Improving the predicted binding of an antibody Fv to a helix-turn-helix regulator

The target is a helix-turn-helix transcriptional regulator from Erysipelothrix.

Target sequence (residues named without a prefix): MELKPLLSVVSDYVNDEIDRNNYTQRQFAKISGISQSTLVKIVSHDEKAGINSRSIDTLLKNTNTSLTELFEKYGEYK

Starting Fv (heavy chain H:, light chain L:, each numbered sequentially): VH: QVQLQQSDAELVKPGASVKISCKASGYDLTYYYVHWAKQKPEQGLEWIGYIKAHRGLIKYNEKFKGKATLTADKSSSTAYMQLNSLTSEDSAVYFCKRGSVDHWGQGTTLTVSS VL: DIQMTQSPASLSVSVGETVTITCRASENIKTPLAWYQQKQGKSPQLLVYAYKYLADGVPSRFSGSGSGTQYSLKINSLQSEDFGSYYCQHNYDDQWTFGGGTRLEIK

A model of the two together, with the target as the first chain:
Amino acid sequence: MELKPLLSVVSDYVNDEIDRNNYTQRQFAKISGISQSTLVKIVSHDEKAGINSRSIDTLLKNTNTSLTELFEKYGEYK
Amino acid sequence: QVQLQQSDAELVKPGASVKISCKASGYDLTYYYVHWAKQKPEQGLEWIGYIKAHRGLIKYNEKFKGKATLTADKSSSTAYMQLNSLTSEDSAVYFCKRGSVDHWGQGTTLTVSS
Amino acid sequence: DIQMTQSPASLSVSVGETVTITCRASENIKTPLAWYQQKQGKSPQLLVYAYKYLADGVPSRFSGSGSGTQYSLKINSLQSEDFGSYYCQHNYDDQWTFGGGTRLEIK
């Protein structure tokens, strides 16, 4: 079993959360505690954008989830 | 201005089927979760299901499996809900809603009359 | 499936009063509870997202709170335009469930 890169997993999660909860990117930036510019990098799947682990930690904490949960749901290639 | 336009009110006989449309202008609705809800007079909202056609994702509330069928047409950017074997219990206003923003359709009133 | 119990089902109150509407879930629902307002003959409109954040343009007299299984919408100093129906909604585990609604009527 091959797992997706962390940023792809986080991107899929964030895109799904925005979409299924009816959020704007601005609303989700507020909820997640990350800047809107960082959020744009995450949702665009830009692997060259350079997203630090502190931003990912903040996002996970503020949205009440974990890497374990994210990899269970988004971790496999489709 | 982003809007969801639903098809006009329907008056139909029991046993018939109806197909309600939900159309976006200015973008392709098939890239979004499109939810459907039912509201009977003097009653609350019931979630029917969603479709995200671009990803082939469809989910139904168990109560509506067999009653409702959700589809979408990419070329017209339109989502559809078909309701089968209509009874008076299906008389309600039906709403579509895009999942990523607070855009509700205006509602489609269905009256099933004997 | 997660059940949502909304109370009260209806309220008759006067302008200027403070109102609290409650939703209880059968299980712990995480953050994505929303509150909607619906005027008669209209589509629902978002008031509160992620249980505590006001949607754009919503007056500060509205507030949301809660944790775990219990969530509340509070309306301070009720105005005439606040009468209508209110619904909570969650989307935990990819399911949308609405509360039964609260009809807020003028007394």
């Amino acid at each position: 079993m091959e797992l997706k890169p962390l940023l792809s997993v986080v991107s899929d999660y964030v895109n799904d959360e925005i979409d299924r909860n009816n959020y704007t990117q601005r609303q989700f930036a507020k909820i997640s505690g990350i800047s809107q510019s960082t959020l744009v990098k995450i949702v665009s799947h830009d692997e060259k954008a350079g997203i630090n682990s502190r931003s990912i930690d903040t996002l996970l904490k503020n949205t009440n989830t974990s890497l374990t949960e994210l990899f269970e749901k988004y971790g496999e290639y489709k | 201005q982003v809007q969801l336009q639903q098809s006009d009110a329907e008056l139909v006989k029991p046993g018939a089927s109806v197909k309600i449309s939900c159309k976006a202008s200015g973008y392709d609705l098939t890239y979004y979760y499109v939810h459907w809800a039912k509201q009977k007079p003097e009653q609350g909202l019931e979630w029917i299901g969603y479709i995200k056609a671009h990803r082939g994702l469809i989910k139904y509330n168990e109560k509506f499996k067999g009653k409702a069928t959700l589809t979408a047409d990419k070329s017209s950017s339109t989502a559809y809900m078909q309701l089968n074997s209509l009874t008076s219990e299906d008389s309600a206003v039906y709403f579509c809603k895009r999942g990523s923003v607070d855009h509700w359709g205006q509602g489609t009133t269905l009256t099933v009359s004997s | 499936d997660i059940q949502m119990t909304q109370s009260p089902a209806s309220l008759s109150v006067s302008v200027g009063e403070t109102v609290t509407i409650t939703c209880r879930a059968s299980e712990n629902i995480k953050t994505p509870l929303a509150w909607y307002q619906q005027k008669q003959g209209k589509s629902p409109q978002l008031l509160v997202y992620a249980y505590k954040y006001l949607a754009d343009g919503v007056p500060s007299r509205f507030s949301g709170s809660g944790s775990g299984t219990q969530y509340s919408l509070k309306i301070n100093s009720l105005q005439s335009e606040d009468f209508g129906s209110y619904y909570c909604q969650h989307n935990y585990d990819d399911q949308w469930t609405f509360g039964g609604g609260t009809r807020l009527e003028i007394k």

All structures and binding outcomes here come from a structure prediction model, and none has been measured in an assay.

The first mutant, H:D102G in CDR-H3, is predicted to bind better than the starting Fv. Aspartate and glycine both only graze N22, but the neighbouring H:V101 gains a backbone-to-backbone hydrogen bond with N21. Removing the side chain probably lets the loop settle against the target. This mutant becomes the current lead.

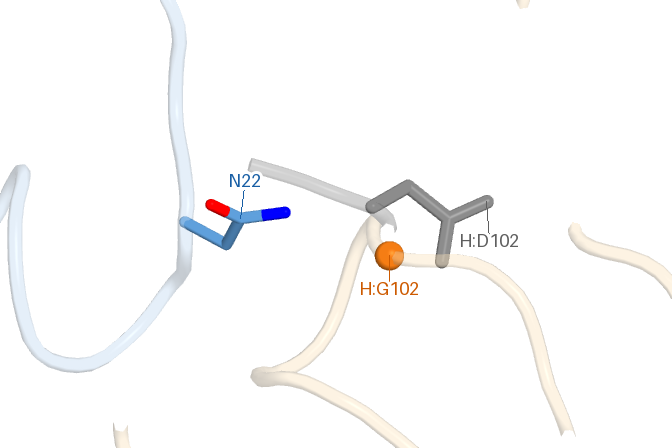
H:D102G beside N22, with the old side chain in gray, the new residue in orange and the target's residues in blue. Only one of the repeated predictions is pictured each time, with dashes for its possible hydrogen bonds; some don't hold up in repeat predictions, and the text doesn't count them.

Adding H:G99D + L:K30N, in CDR-H3 and CDR-L1, gives a much poorer predicted binder. In the current lead, H:G99 lies lightly against R20, N21 and N22, while L:K30 rests on N64 and forms a salt bridge with E69. The mutant cannot be placed reliably on the target, so its contacts are unknown. Crowding at the glycine and loss of the lysine's charge are both plausible causes.

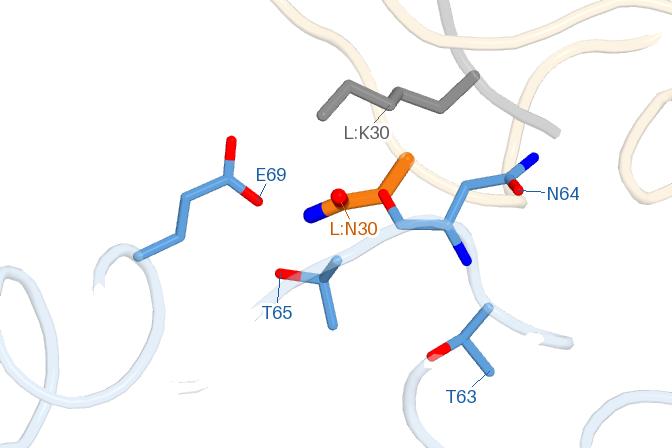
L:K30N with target residues T63, N64, T65 and E69.

With H:Y32F + H:G102H, in CDR-H1 and CDR-H3, the modelled interface deteriorates sharply. H:Y32 has no stable target contact, and the phenylalanine merely brushes N22. The histidine makes fuller contact with N22 than glycine does, but H:S100 loses its backbone hydrogen bond with N21. The added bulk may displace the loop, though either mutation could contribute.

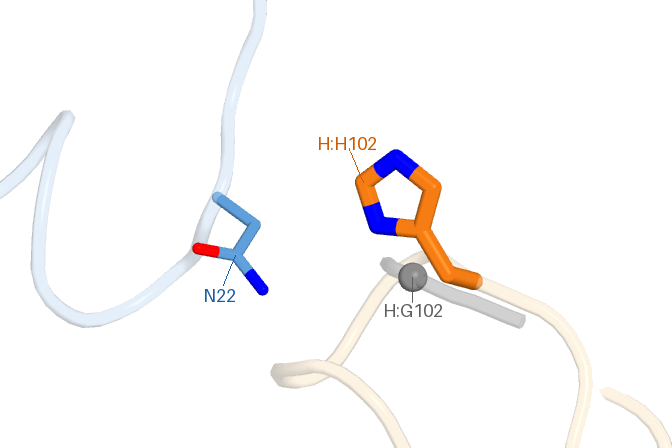
H:G102H next to target residue N22.

For H:R98L + H:S100L, both in CDR-H3, the predicted effect is positive. H:L98 lies against N22, to which the arginine was hydrogen bonded. H:L100 gives up the serine's side-chain hydrogen bonds to N21 but keeps the backbone bond and the packing, and L:Y49 loses contact with Y23. These asparagines seem to accept nonpolar neighbours while the backbone stays paired. Neither leucine can be credited alone, and both join the current lead.

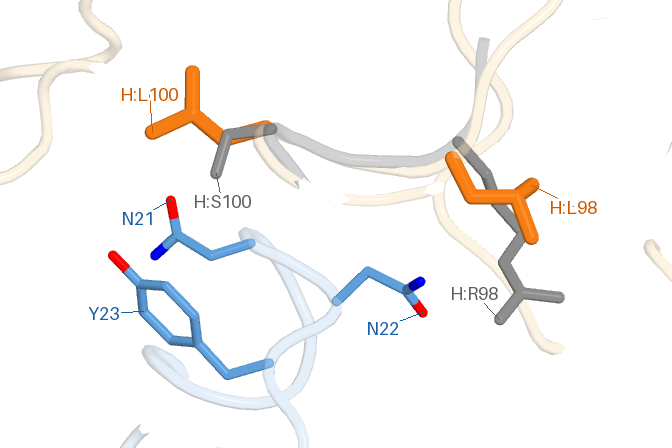
H:R98L and H:S100L with N21, N22 and Y23.

H:G99D + L:Y53F, the latter in CDR-L2, is predicted to bind far worse. Phenylalanine keeps the tyrosine's packing against the target's K30 and I31 but lacks the hydroxyl that bonds to the K30 backbone. H:D99 makes only glancing contact, while nearby H:L98 leaves N22 and H:L100 loses its backbone bond with N21. The salt bridge from H:R55 to D16 also goes. This pattern suggests that aspartate disturbs the shape of CDR-H3.

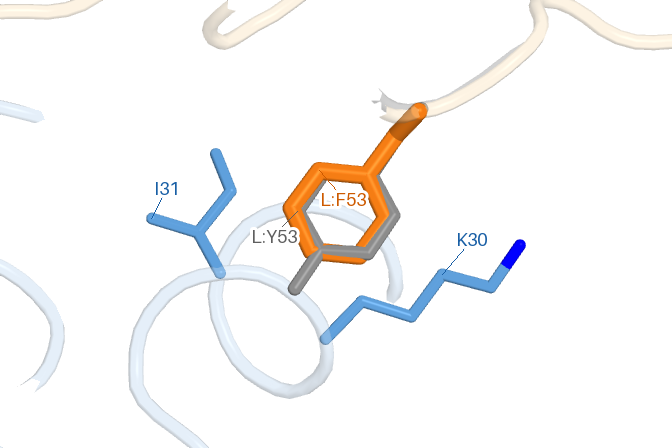
L:Y53F beside target residues K30 and I31.

The predicted effect of H:L100N + L:D94T is negative. Asparagine holds N21 much as leucine does, and in CDR-L3 the threonine packs and hydrogen bonds with R20, which the aspartate hardly reaches. However, H:L98 comes off N22, and hydrogen bonds are lost from L:K30 to the N64 backbone and from L:N91 to R20. Those losses may outweigh the local gain.

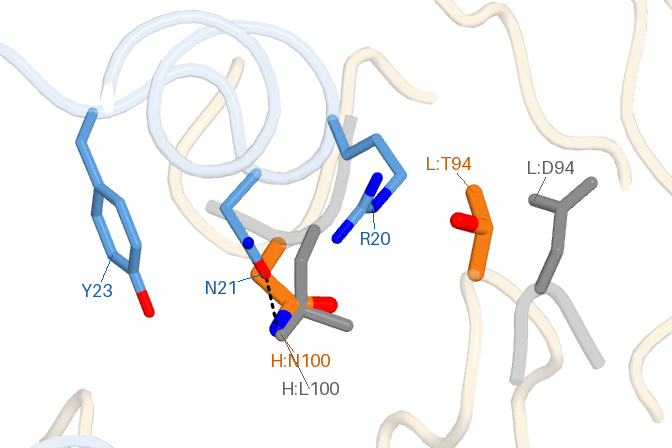
H:L100N and L:D94T with R20, N21 and Y23.

H:G102H + L:N91Y is a far poorer predicted binder than the current lead. Histidine again leans on N22, now also bonding to its backbone, but H:L100 and H:V101 both lose their backbone bonds with N21. In CDR-L3, tyrosine replaces the hydrogen bonds from L:N91 to R20 and N21 with packing alone. Larger side chains appear to cost the polar network around N21.

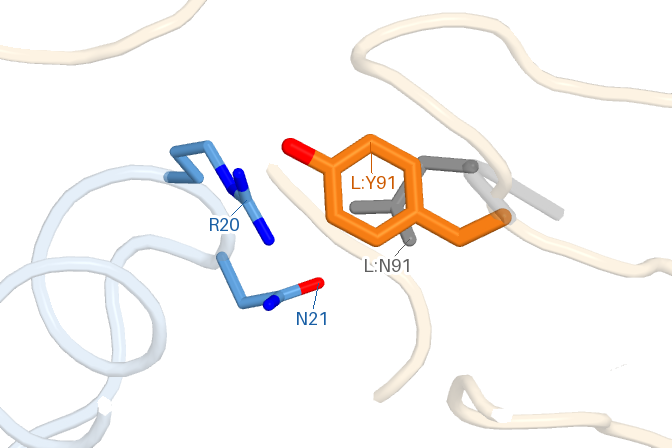
L:N91Y beside R20 and N21.

The modelled interface deteriorates greatly with H:G99M + L:Y53F. Methionine touches R20, N21 and N22 as faintly as glycine does, and phenylalanine again drops the bond to the K30 backbone. L:Y49 regains Y23, but H:R55 loses D16, H:L98 loses N22 and H:V101 loses its backbone bond with N21. Since a neutral side chain accompanies much the same disruption as aspartate, H:G99 may matter for its size or flexibility.

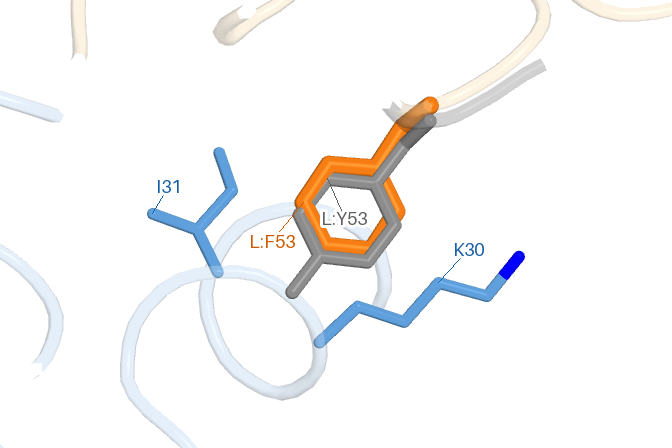
L:Y53F with the target's K30 and I31.

H:L100F + L:Y53L is predicted to bind about as well as the current lead, which stays in place. H:F100 keeps the backbone bond with N21 without the leucine's packing, and L:L53 still covers K30 and I31 without the tyrosine's hydrogen bond. H:V101 gains a bond to N22 and L:Y49 reaches Y23, while L:N91 loses a bond to R20. Both sites seem to tolerate other hydrophobic residues, unless opposing effects cancel.

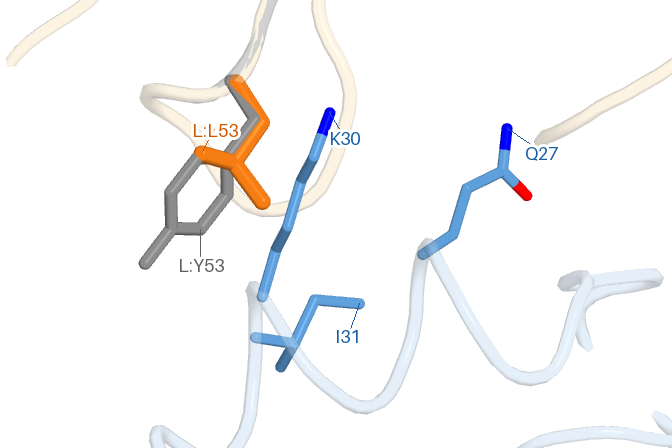
L:Y53L with target residues Q27, K30 and I31.

For the framework mutation L:Y49L, the predicted effect is roughly neutral, and it is not kept. Tyrosine sits against Q27 and I31, whereas leucine meets Y23 and Q27. L:K30 and L:Y53 lose their hydrogen bonds to the target backbone at little apparent cost, and the aromatic ring itself looks dispensable.

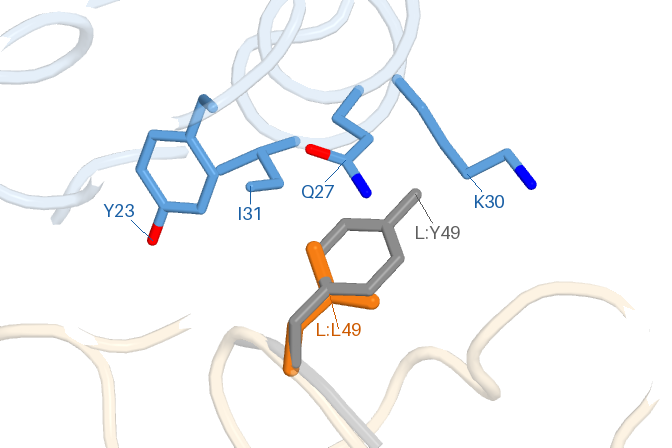
L:Y49L among target residues Y23, Q27, K30 and I31.

H:L100S + L:D94I is predicted to bind much worse. Serine keeps the backbone bond with N21 and trades packing for another hydrogen bond. Isoleucine lies more fully against R20 than aspartate does, and L:D93 gains a salt bridge to that arginine. Yet H:L98 loses N22 and L:N91 loses a bond to R20, as in the earlier mutant at these positions. The cause could be a polar residue replacing H:L100, the removal of L:D94, or both.

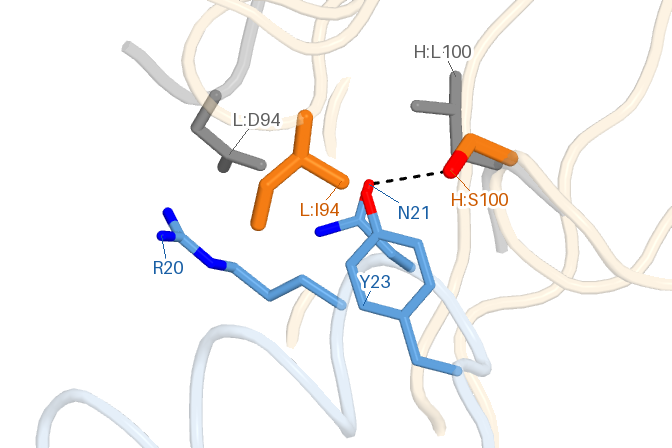
H:L100S and L:D94I with R20, N21 and Y23.

L:K30Y + L:Y49N has a strongly negative predicted effect. L:Y30 touches N64 and E69 but makes neither the lysine's salt bridge nor its bond to the N64 backbone. L:N49 only skims Y23 and I31, giving up the packing against Q27 and I31. Elsewhere, H:Y32 meets N22, the L:Y53 hydrogen bond moves from K30 to I31, and H:R55 loses D16. Lost charge pairing and lost hydrophobic cover could each be responsible.

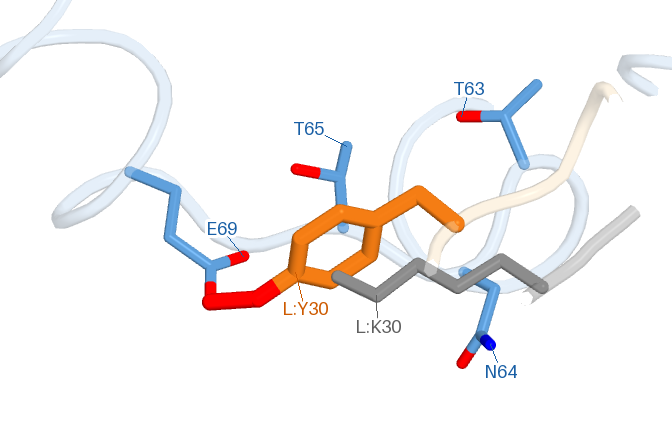
L:K30Y with T63, N64, T65 and E69.

With L:P32R + L:Y53F, the modelled interface improves. In CDR-L1, proline scarcely reaches E17, N21 and Y23, whereas the long, positive arginine forms a salt bridge with E17 and hydrogen bonds to Y13 and the backbones of T63 and N64. L:F53 stays against K30 and I31 without the hydroxyl bond, and L:Y49 regains Y23, although L:K30 and L:N91 lose bonds to N64 and R20 respectively. The arginine's network is a plausible explanation, but its effect is not isolated. Both mutations enter the current lead.

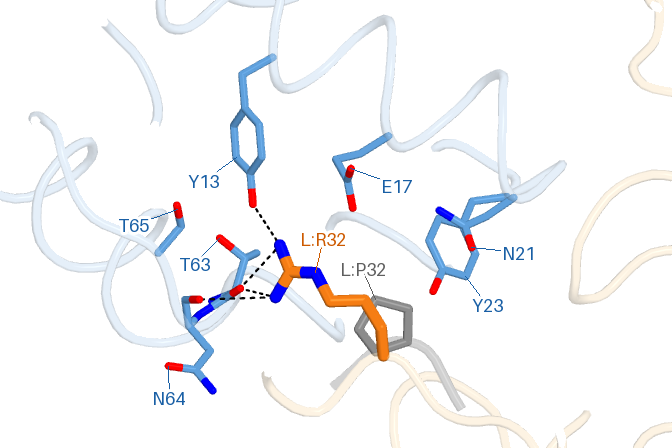
L:P32R with Y13, E17, N21, Y23, T63, N64 and T65.

L:R32I + L:F53Y yields a poorer predicted binder. Isoleucine makes no lasting target contact, so the arginine's whole network disappears, and L:Y49 leaves Y23. The restored tyrosine bond to the K30 backbone, along with new bonds from L:K30 and L:T31 to N64, apparently cannot compensate.

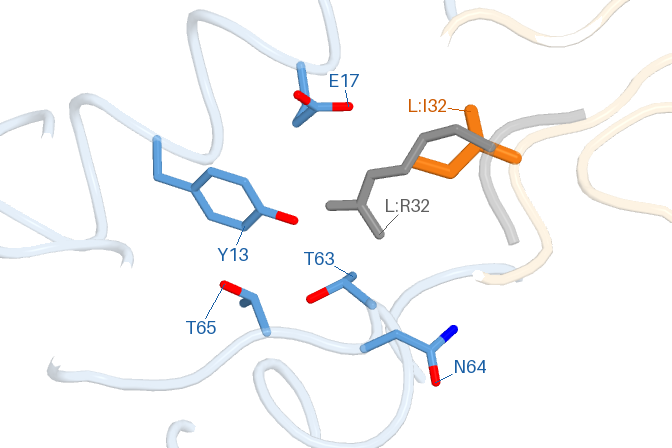
L:R32I with Y13, E17, T63, N64 and T65.

L:A50P + L:D94E is predicted to bind worse. In CDR-L2, proline sits on I31 as alanine does, and the longer glutamate reaches R20 to form a salt bridge. H:V101 and L:Y49 gain contacts with N21, and L:K30 bonds to N64. Against that, L:R32 loses its salt bridge with E17, H:L100 its packing with N21, and L:Y49 its contact with Q27. The mutations may shift the Fv away from more valuable interactions.

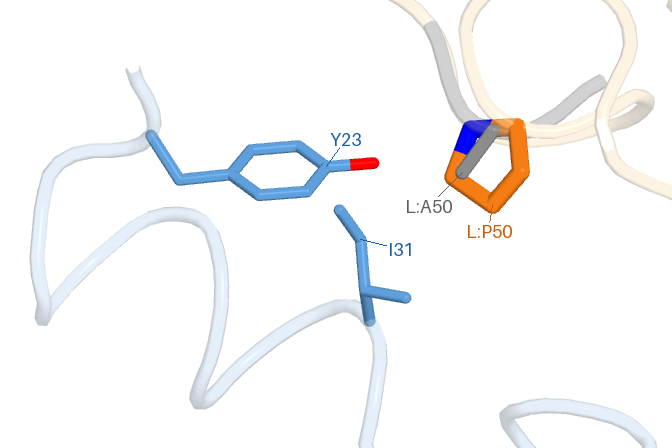
L:A50P beside Y23 and I31.

The best design overall carries H:R98L + H:S100L + H:D102G + L:P32R + L:Y53F. It is predicted to bind far better than the starting Fv, and its interface is modelled with confidence.

Final sequence: VH: QVQLQQSDAELVKPGASVKISCKASGYDLTYYYVHWAKQKPEQGLEWIGYIKAHRGLIKYNEKFKGKATLTADKSSSTAYMQLNSLTSEDSAVYFCKLGLVGHWGQGTTLTVSS VL: DIQMTQSPASLSVSVGETVTITCRASENIKTRLAWYQQKQGKSPQLLVYAYKFLADGVPSRFSGSGSGTQYSLKINSLQSEDFGSYYCQHNYDDQWTFGGGTRLEIK

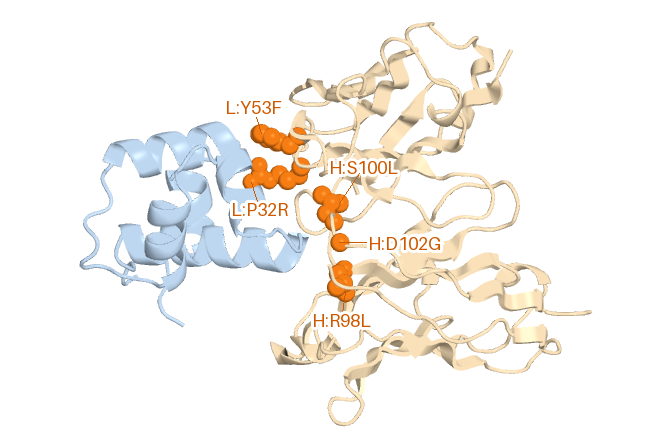
The final complex, with the target in pale blue, the Fv in pale orange and side chains that differ from the start as orange spheres.

The predictions favor a binder centred on N21, with backbone hydrogen bonds from H:L100 and H:V101 and a compact polar partner at L:N91. Within CDR-H3, they favor glycine at H:99 and H:102 and hydrophobic side chains at H:98 and H:100. Around this centre, positive residues meet the target's acids: H:K52 with D19, H:R55 with D16, L:K30 with E69 and L:R32 with E17. H:Y33 lies over D19 and R20, while L:Y49, L:A50 and L:F53 cover the patch formed by Y23, Q27, K30 and I31, with leucine apparently tolerated at L:49 and L:53.

The predictions disfavor bulk at H:99, H:102 and L:91, small polar residues at H:100 and L:49, and loss of positive charge at L:30 or L:32, though most of this evidence comes from paired mutations. Closer contact between L:94 and R20 never accompanies a predicted gain, so a new contact is best judged by what the rest of the interface gives up for it.